# Mutating a nanobody against a Kribbella DUF7674 protein

The target was a DUF7674 domain-containing protein from Kribbella: MITFAQLPSLLVEWFQSAEEPVRTLIRERPGEGAVLTFGIVSECFWWGIFEPALRVHDVDVIVRCLRVAERLLDEGDQVIQDALVVRVLDYLSDPSWQEVVRLYSGPKA

The starting binder was a nanobody (VHH): QVQLQESGGGLVQAGGSLRLSCAASGSTGVINNMGWYRQAPGKQREFVAISTSVMLYSAGSVKGRFTISRDNAKNTVYLQMNSLEPEDTAVYYCNVVEKRKEYWGQGTQVTVSA

Here is the predicted structure of the unmutated complex.
Amino acid sequence: MITFAQLPSLLVEWFQSAEEPVRTLIRERPGEGAVLTFGIVSECFWWGIFEPALRVHDVDVIVRCLRVAERLLDEGDQVIQDALVVRVLDYLSDPSWQEVVRLYSGPKA
Amino acid sequence: QVQLQESGGGLVQAGGSLRLSCAASGSTGVINNMGWYRQAPGKQREFVAISTSVMLYSAGSVKGRFTISRDNAKNTVYLQMNSLEPEDTAVYYCNVVEKRKEYWGQGTQVTVSA
């Protein structure tokens, strides 16, 4: 099980470009505990990596983001699962992304 | 400059119900992302429920007991809390996301006695 406390460092490990955004968010929002996880998922993962990849059609990054989201939904704790639903799956329901989701997502997405 | 005002908290016996309200002001349009978090003494703040443009969603720990709803005309979100238990005792905070910025209310105390 992946815990919400582990997620910031795992995201940086999975996506090196997330290092500065993750550090900035942690510095700006000290003491938020599990609530910070929602910010990490929305600002650092979705807006920082996933949405830009969708916008420029970077298929390799898109597929990797889908696999990370699926892994987090399967292996993440309840905080992580709630954050993914609220901040990623909600955004992916936009009609602009429906075809990409159909083509590349697994059963969890 | 979104401002949030929570209401509806109080003392209730276990098994009882409360309805929280959060009214958002200072926005020129409909706010699509409004939700509830809670923090019990000595614990971390945790997610409770959210209303977005496409869904109503309650955290797994309260699913089936807590229901979120909204009134777009008033930019107001409600949390119906049923079958309350002592472990639901916490300060409940309204949260709004508008234009990628988060806003928090001051919180309303909910106390559930055995």

The site was mostly helical. It included the target's hydrophobic V35, F38, V85 and V86, the rings of W47 and Y91, and the charged E43, E51, D82, R87 and D90, with R29 and E32 on a loop. Numbering is sequential along each chain and follows no antibody scheme. All structures and binding effects here were computed, so none should be taken as an experimental result.

## V to T at position 54, R to K at position 100

Predicted binding was essentially unchanged, so the starting design remained the current lead. The variant's T54 in CDR2 hydrogen-bonded to target D90, and its K100 in CDR3 lay against target W47. The start had no reliable docking geometry for comparison.

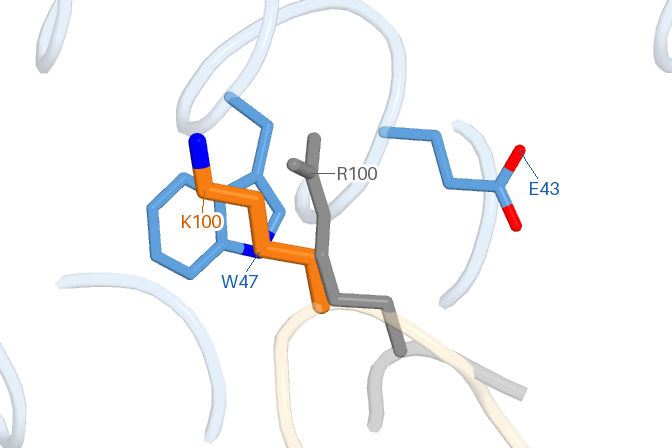
R to K at position 100 with target E43 and W47; the old side chain is gray, the new one orange and target residues blue. Throughout, dashed lines are the polar contacts of just the one model drawn; the discussion ignores those that don't recur across predictions.

## V to A at position 54, E to Y at position 98

This pair gave a predicted gain and became the current lead. The binder now had a defined placement, although A54 only grazed target D90 and S93, and Y98 in CDR3 made no lasting contact. Such sparse contacts did not explain the gain.

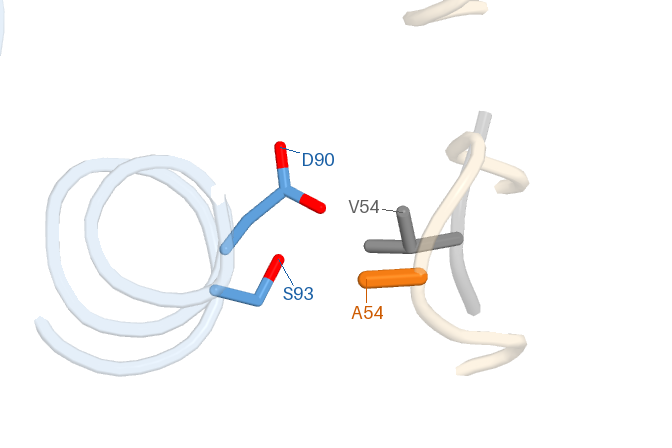
V to A at position 54, beside target D90 and S93.

## S to F at position 53, Y to R at position 57, R to N at position 100

The predicted loss was large, and the binder could no longer be placed reliably. In the current lead, Y57 in CDR2 hydrogen-bonded to target D82 and covered V85 and V86, while binder R100 rested on target W47 and formed a salt bridge with E51. Binder S53 had no steady partner. Losing either set of contacts could have been costly.

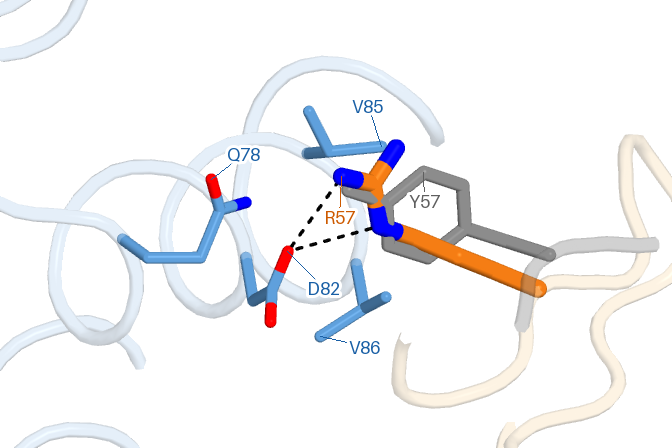
Y to R at position 57, with target D82, V85 and V86.

## N to R at position 33, Y to S at position 57

This variant was predicted to bind far more weakly and had no dependable pose. Binder N33 in CDR1 had only brushed target V86 and Y91. Serine probably could not replace the Y57 ring over the target's valines, though a long arginine at 33 may also have interfered.

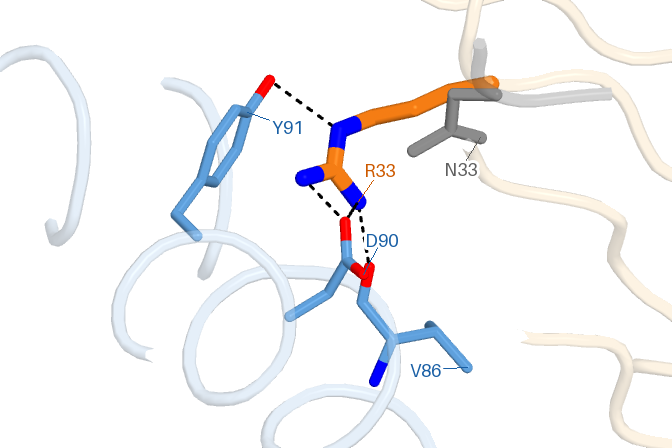
N to R at position 33, near target V86, D90 and Y91.

## A to T at position 54

The prediction hardly moved, and the current lead kept alanine. Threonine turned glancing contacts with target D90 and S93 into hydrogen bonds to both. Those bonds may only have repaid the cost of taking the polar groups out of water.

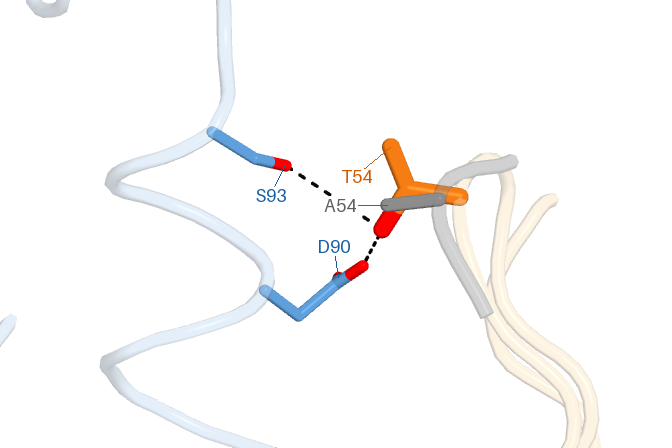
A to T at position 54, with target D90 and S93.

## T to Y at position 52, Y to D at position 57

Together these CDR2 mutations were predicted to destabilize the complex, and its geometry became uncertain. Binder T52 had fitted against target D90 and hydrogen-bonded to it, a spot where tyrosine may be too bulky. Aspartate at 57 removed the ring and would have faced the like charge of target D82.

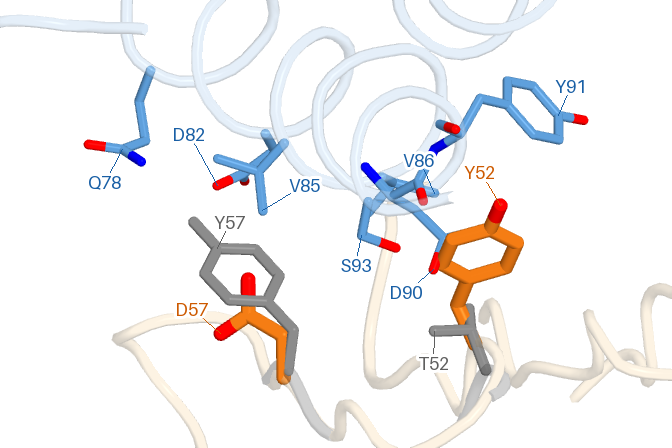
Y to D at position 57 and T to Y at position 52, overlaid on the earlier pose with target D82, V85, V86 and D90.

## T to D at position 52, E to S at position 102

The result was a predicted loss, with no trustworthy placement. E102 in CDR3 had formed salt bridges with target R29 and R87, despite lying near the acidic E43. Serine could not replace those bridges, and binder D52 may have been repelled by target D90.

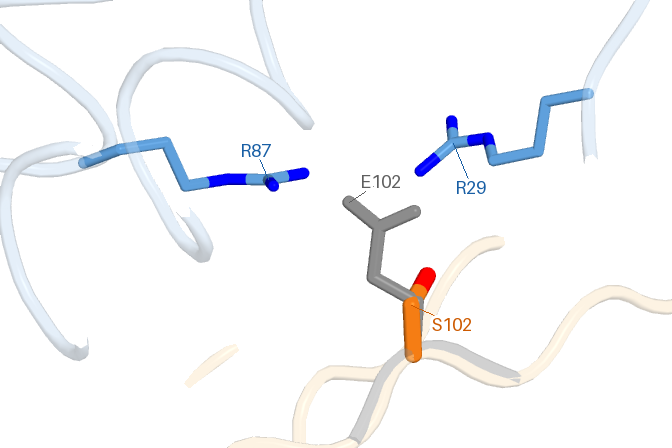
E to S at position 102, overlaid on the earlier pose with target R29 and R87.

## N to Q at position 95, K to S at position 99

Predicted to bind more tightly, this CDR3 variant became the current lead. Binder Q95 hydrogen-bonded to target R87 just as N95 had, and neither residue at 99 made a steady contact. The salt bridge from binder R100 to target E51 disappeared, so the contacts left the gain unexplained.

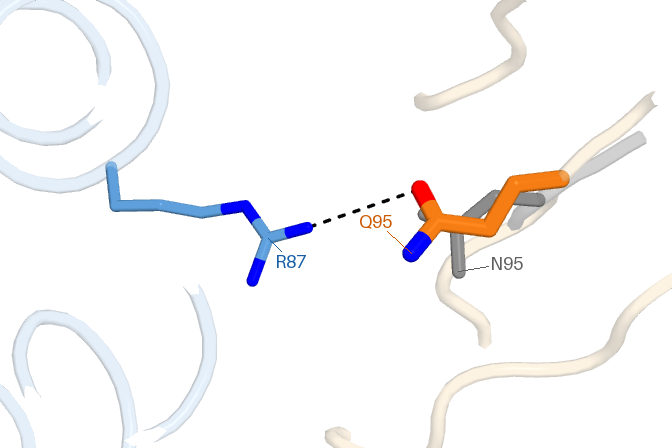
N to Q at position 95, beside target R87.

## A to D at position 54, Y to W at position 57

These mutations brought a predicted loss. Binder W57 kept the hydrogen bond to target D82 and the contacts with V85 and V86, but stopped packing against D82. Binder D54 bonded to target S93 while placing its negative charge near D90. Either drawback might have outweighed the added contacts of binder M55 with target V86 and binder R100 with target E51.

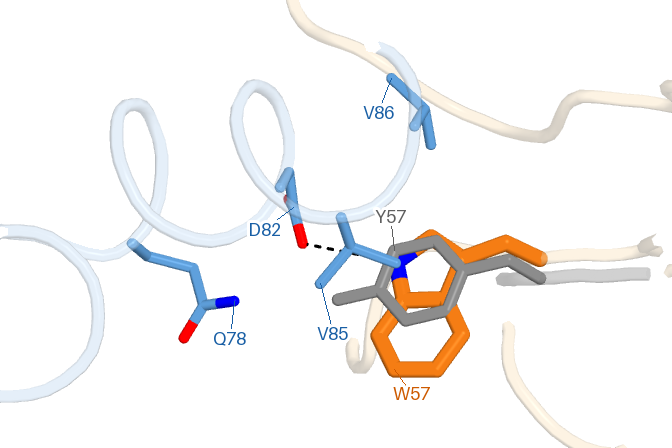
Y to W at position 57, with target D82, V85 and V86.

## A to T at position 54, alongside Q95 and S99

In this background the mutation was again neutral for predicted binding and was not kept. As before, threonine hydrogen-bonded to target D90 and S93, which alanine had scarcely reached.

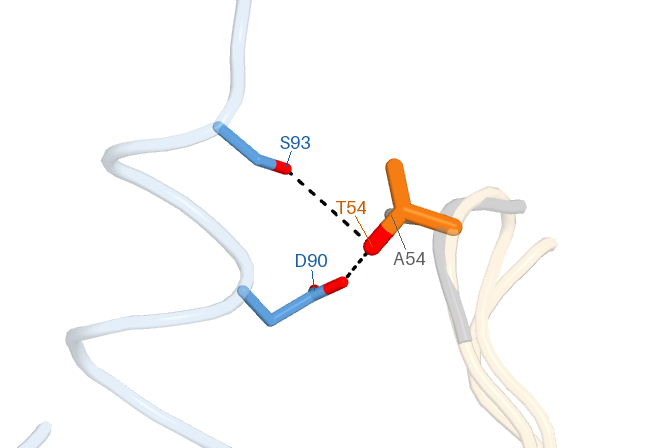
Target D90 and S93 around the mutation of A to T at position 54.

## R to E at position 100

This single mutation was predicted to destabilize the complex severely, leaving no reliable pose. In the current lead, R100 lay against target W47 even without its salt bridge. Arginine's flat, positive end suits an aromatic ring, whereas glutamate probably fitted poorly there and may have repelled target E51.

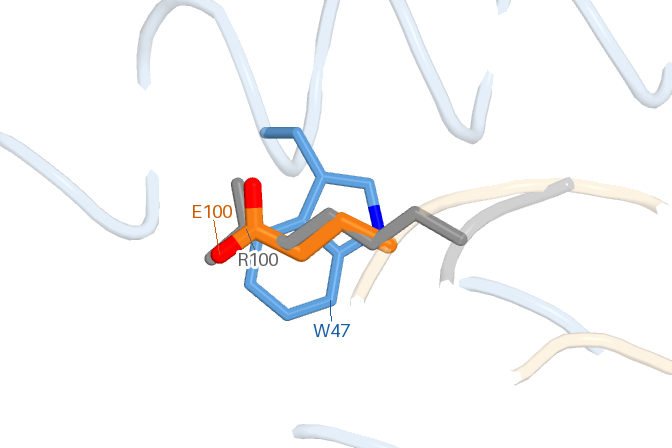
R to E at position 100, next to target W47.

## A to Q at position 59, E to Y at position 102

A large predicted loss followed, and the binder had no convincing placement. A59 in CDR2 had made no regular contact, while binder E102 had bridged target R29 and R87. Removing that acid was the likelier cause, although it was not tested alone.

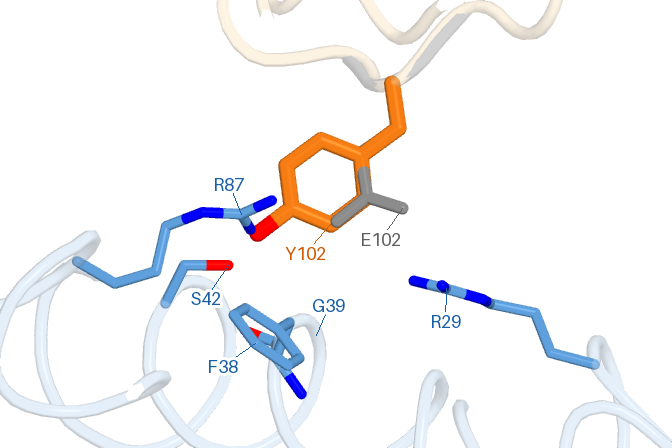
E to Y at position 102, overlaid on the earlier pose with target R29, F38 and R87.

## N to Q at position 33

Glutamine was predicted to stabilize the complex and was carried forward. In the current lead, N33 had only skimmed target D90 and Y91. Q33 hydrogen-bonded to the backbone of target V86 and to R87 and D90, suggesting that one extra methylene brought the amide within reach.

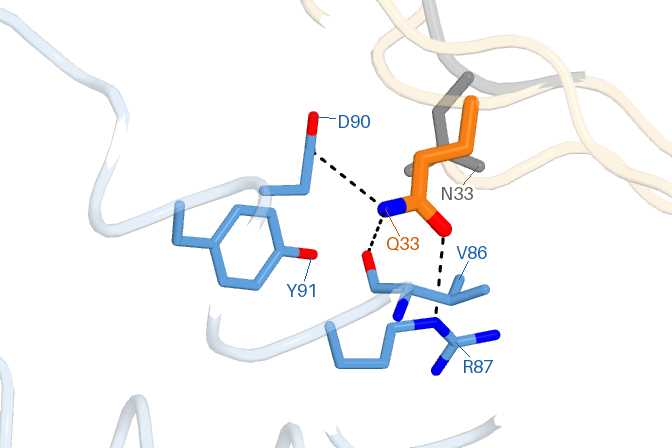
N to Q at position 33, among target V86, R87, D90 and Y91.

## N to D at position 32

This CDR1 mutation produced a predicted gain and joined the current lead. N32 had lacked a steady partner, but D32 lay against target Y91 and hydrogen-bonded to it, and binder R100 regained target E51. A carboxylate is a good acceptor for a tyrosine hydroxyl. These additions apparently outweighed the nearby negative charge of target D90, the lost bond from binder Q33 to D90, and the lost packing of binder F47 against target V86.

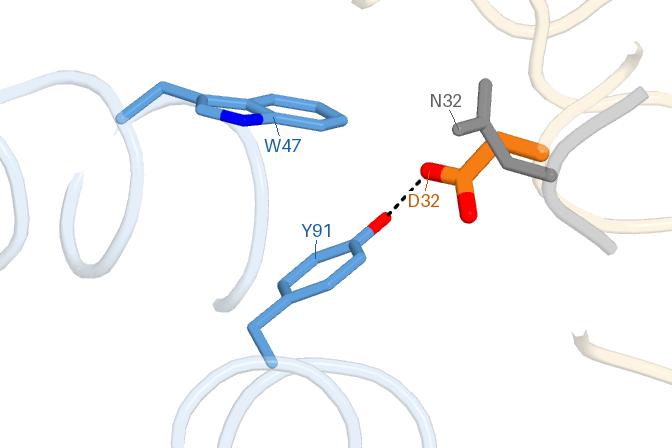
N to D at position 32, with target W47 and Y91.

## I to N at position 50, T to N at position 52

This CDR2 pair was predicted to bind more weakly. Both positions kept their contacts, 50 with target V86 and 52 with target D90, and N50 added a hydrogen bond to target R87. Binder F47 and K101 also picked up target V86 and E43, respectively. However, binder D32 lost its hold on target Y91. That, or putting a polar amide against a valine, may explain the loss.

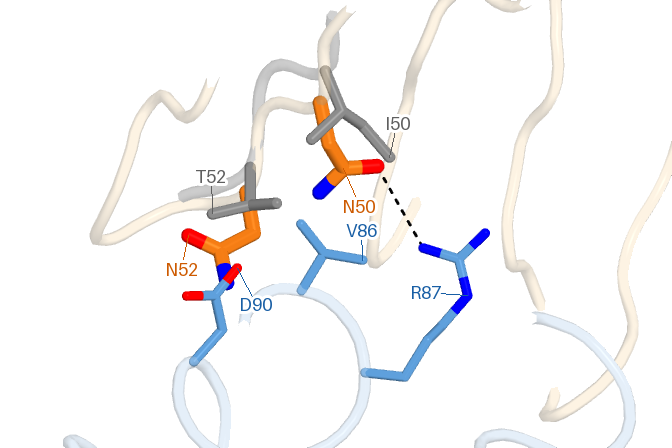
I to N at position 50 and T to N at position 52, with target V86, R87 and D90.

## Q to T at position 33, A to L at position 54

The predicted loss here was large. Binder T33 gave up the hydrogen bonds to target V86 and R87 and merely brushed Y91, while binder L54 pressed against target D90 and S93. Binder Q44 and R100 also lost their links to target A34 and E51. Threonine was plausibly too short at 33, though leucine may have shifted the interface as well.

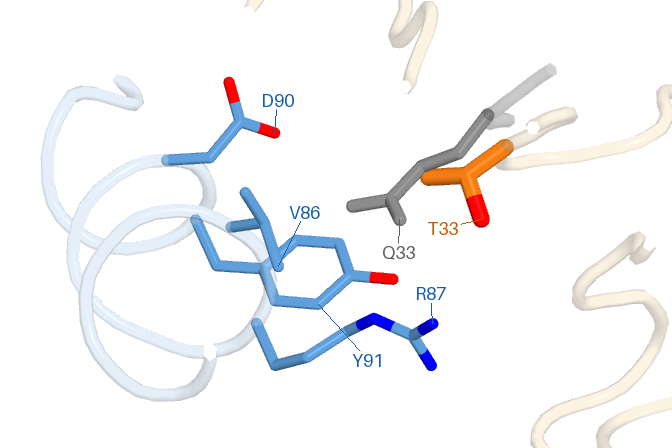
Q to T at position 33, near target V86, R87, D90 and Y91.

## A to T at position 54, Q to N at position 95, V to I at position 97

The combination was predicted to bind more tightly and became the current lead. In CDR3, V97 had made only faint contacts, whereas the larger I97 settled against target W47 and R87. Binder T54 hydrogen-bonded to target D90, and the return to N95 gave up a bond to target R87. Binder I50 and W104 gained contacts with target F38 and E32, respectively. Since T54 alone had been neutral, better filling at 97 was a reasonable but unproven explanation.

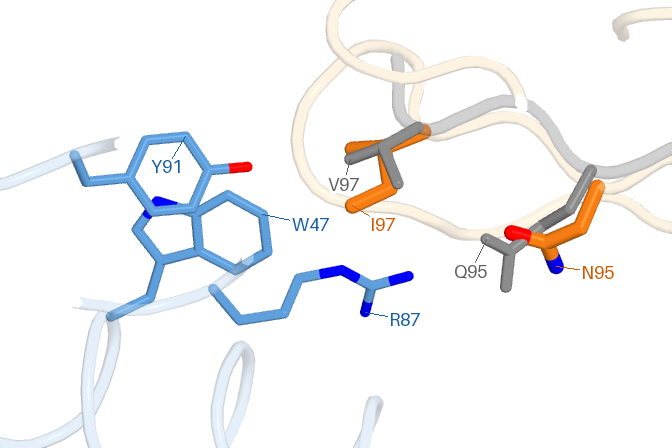
V to I at position 97 and Q to N at position 95, with target W47, R87 and Y91.

## D to L at position 32, I to Y at position 50

These mutations were predicted to destabilize the complex greatly. Binder L32 lost target Y91, and binder Y50 kept target V86 but lost F38. Binder Q33 traded its bonds to target V86 and R87 for contacts with D90 and Y91. Binder S53 gained a bond to target D90, while W104 lost its bond to target E32. The rearrangement suggested a disturbed fit across the interface.

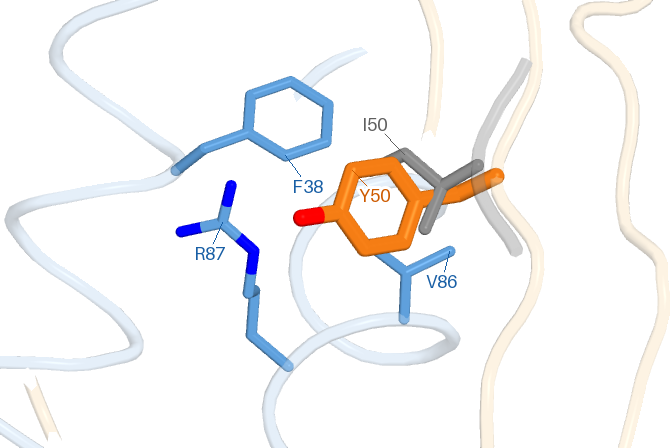
I to Y at position 50, beside target F38, V86 and R87.

## I to V at position 97, E to D at position 102

Shortening both CDR3 side chains gave a predicted loss. Binder V97 no longer filled the space against target W47 and R87. Binder D102 kept both salt bridges to target R29 and R87 but sat near the acidic E43. The contacts of binder I50 with target F38 and binder R100 with target E51 also vanished. Looser packing and repulsion could both have contributed.

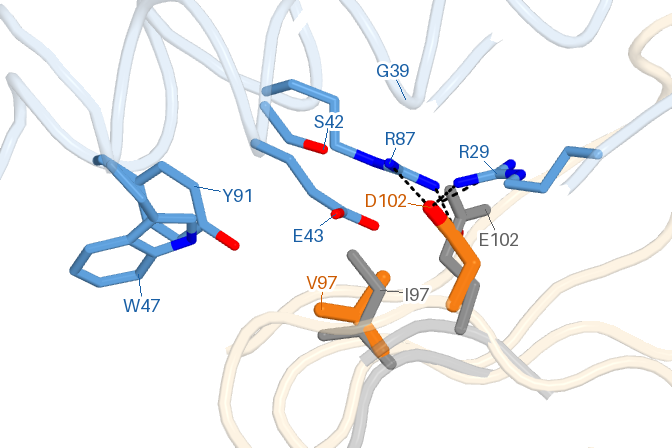
E to D at position 102 and I to V at position 97, with target R29, E43, W47 and R87.

## The resulting design

The best design came from the combined mutations at positions 54, 95 and 97: QVQLQESGGGLVQAGGSLRLSCAASGSTGVIDQMGWYRQAPGKQREFVAISTSTMLYSAGSVKGRFTISRDNAKNTVYLQMNSLEPEDTAVYYCNVIYSRKEYWGQGTQVTVSA

It differed from the start by D32, Q33, T54, I97, Y98 and S99. It was predicted to bind far more tightly, with a confidently modelled interface.

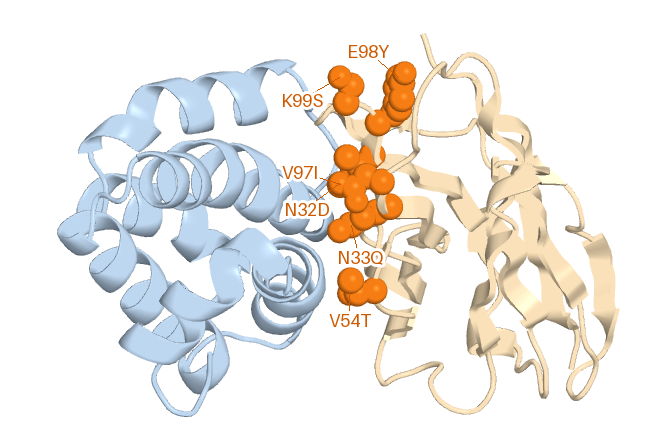
The whole final complex, with the target pale blue, the binder pale orange and side chains that differ from the start as orange spheres.

## What this target wants from a binder

The predictions favored surrounding target R87 with side chains of sufficient reach: glutamine at binder position 33 for hydrogen bonds, isoleucine at 97 for packing, and glutamate at 102 to bridge it and target R29. They also favored aspartate at 32 against target Y91 and a positive residue at 100, here arginine, over target W47 and near E51. Positions 32, 33 and 100 had the clearest support, because single mutations there changed the outcome.

In CDR2, the favored set was isoleucine at 50 against target F38 and V86, threonine at 52 beside target D90, and tyrosine at 57 across target D82, V85 and V86. Position 54 accepted either alanine or threonine. The binder's framework residues Y37, R45, F47 and W104 covered target V35 and F38, but were never mutated.

The predictions disfavored an acid at binder position 100. On the weaker evidence of combined mutations, they also disfavored replacing Y57 or I50, removing the charge at 102, and placing acidic or bulky residues at 52 and 54. Extra hydrogen bonds did not by themselves ensure a predicted gain.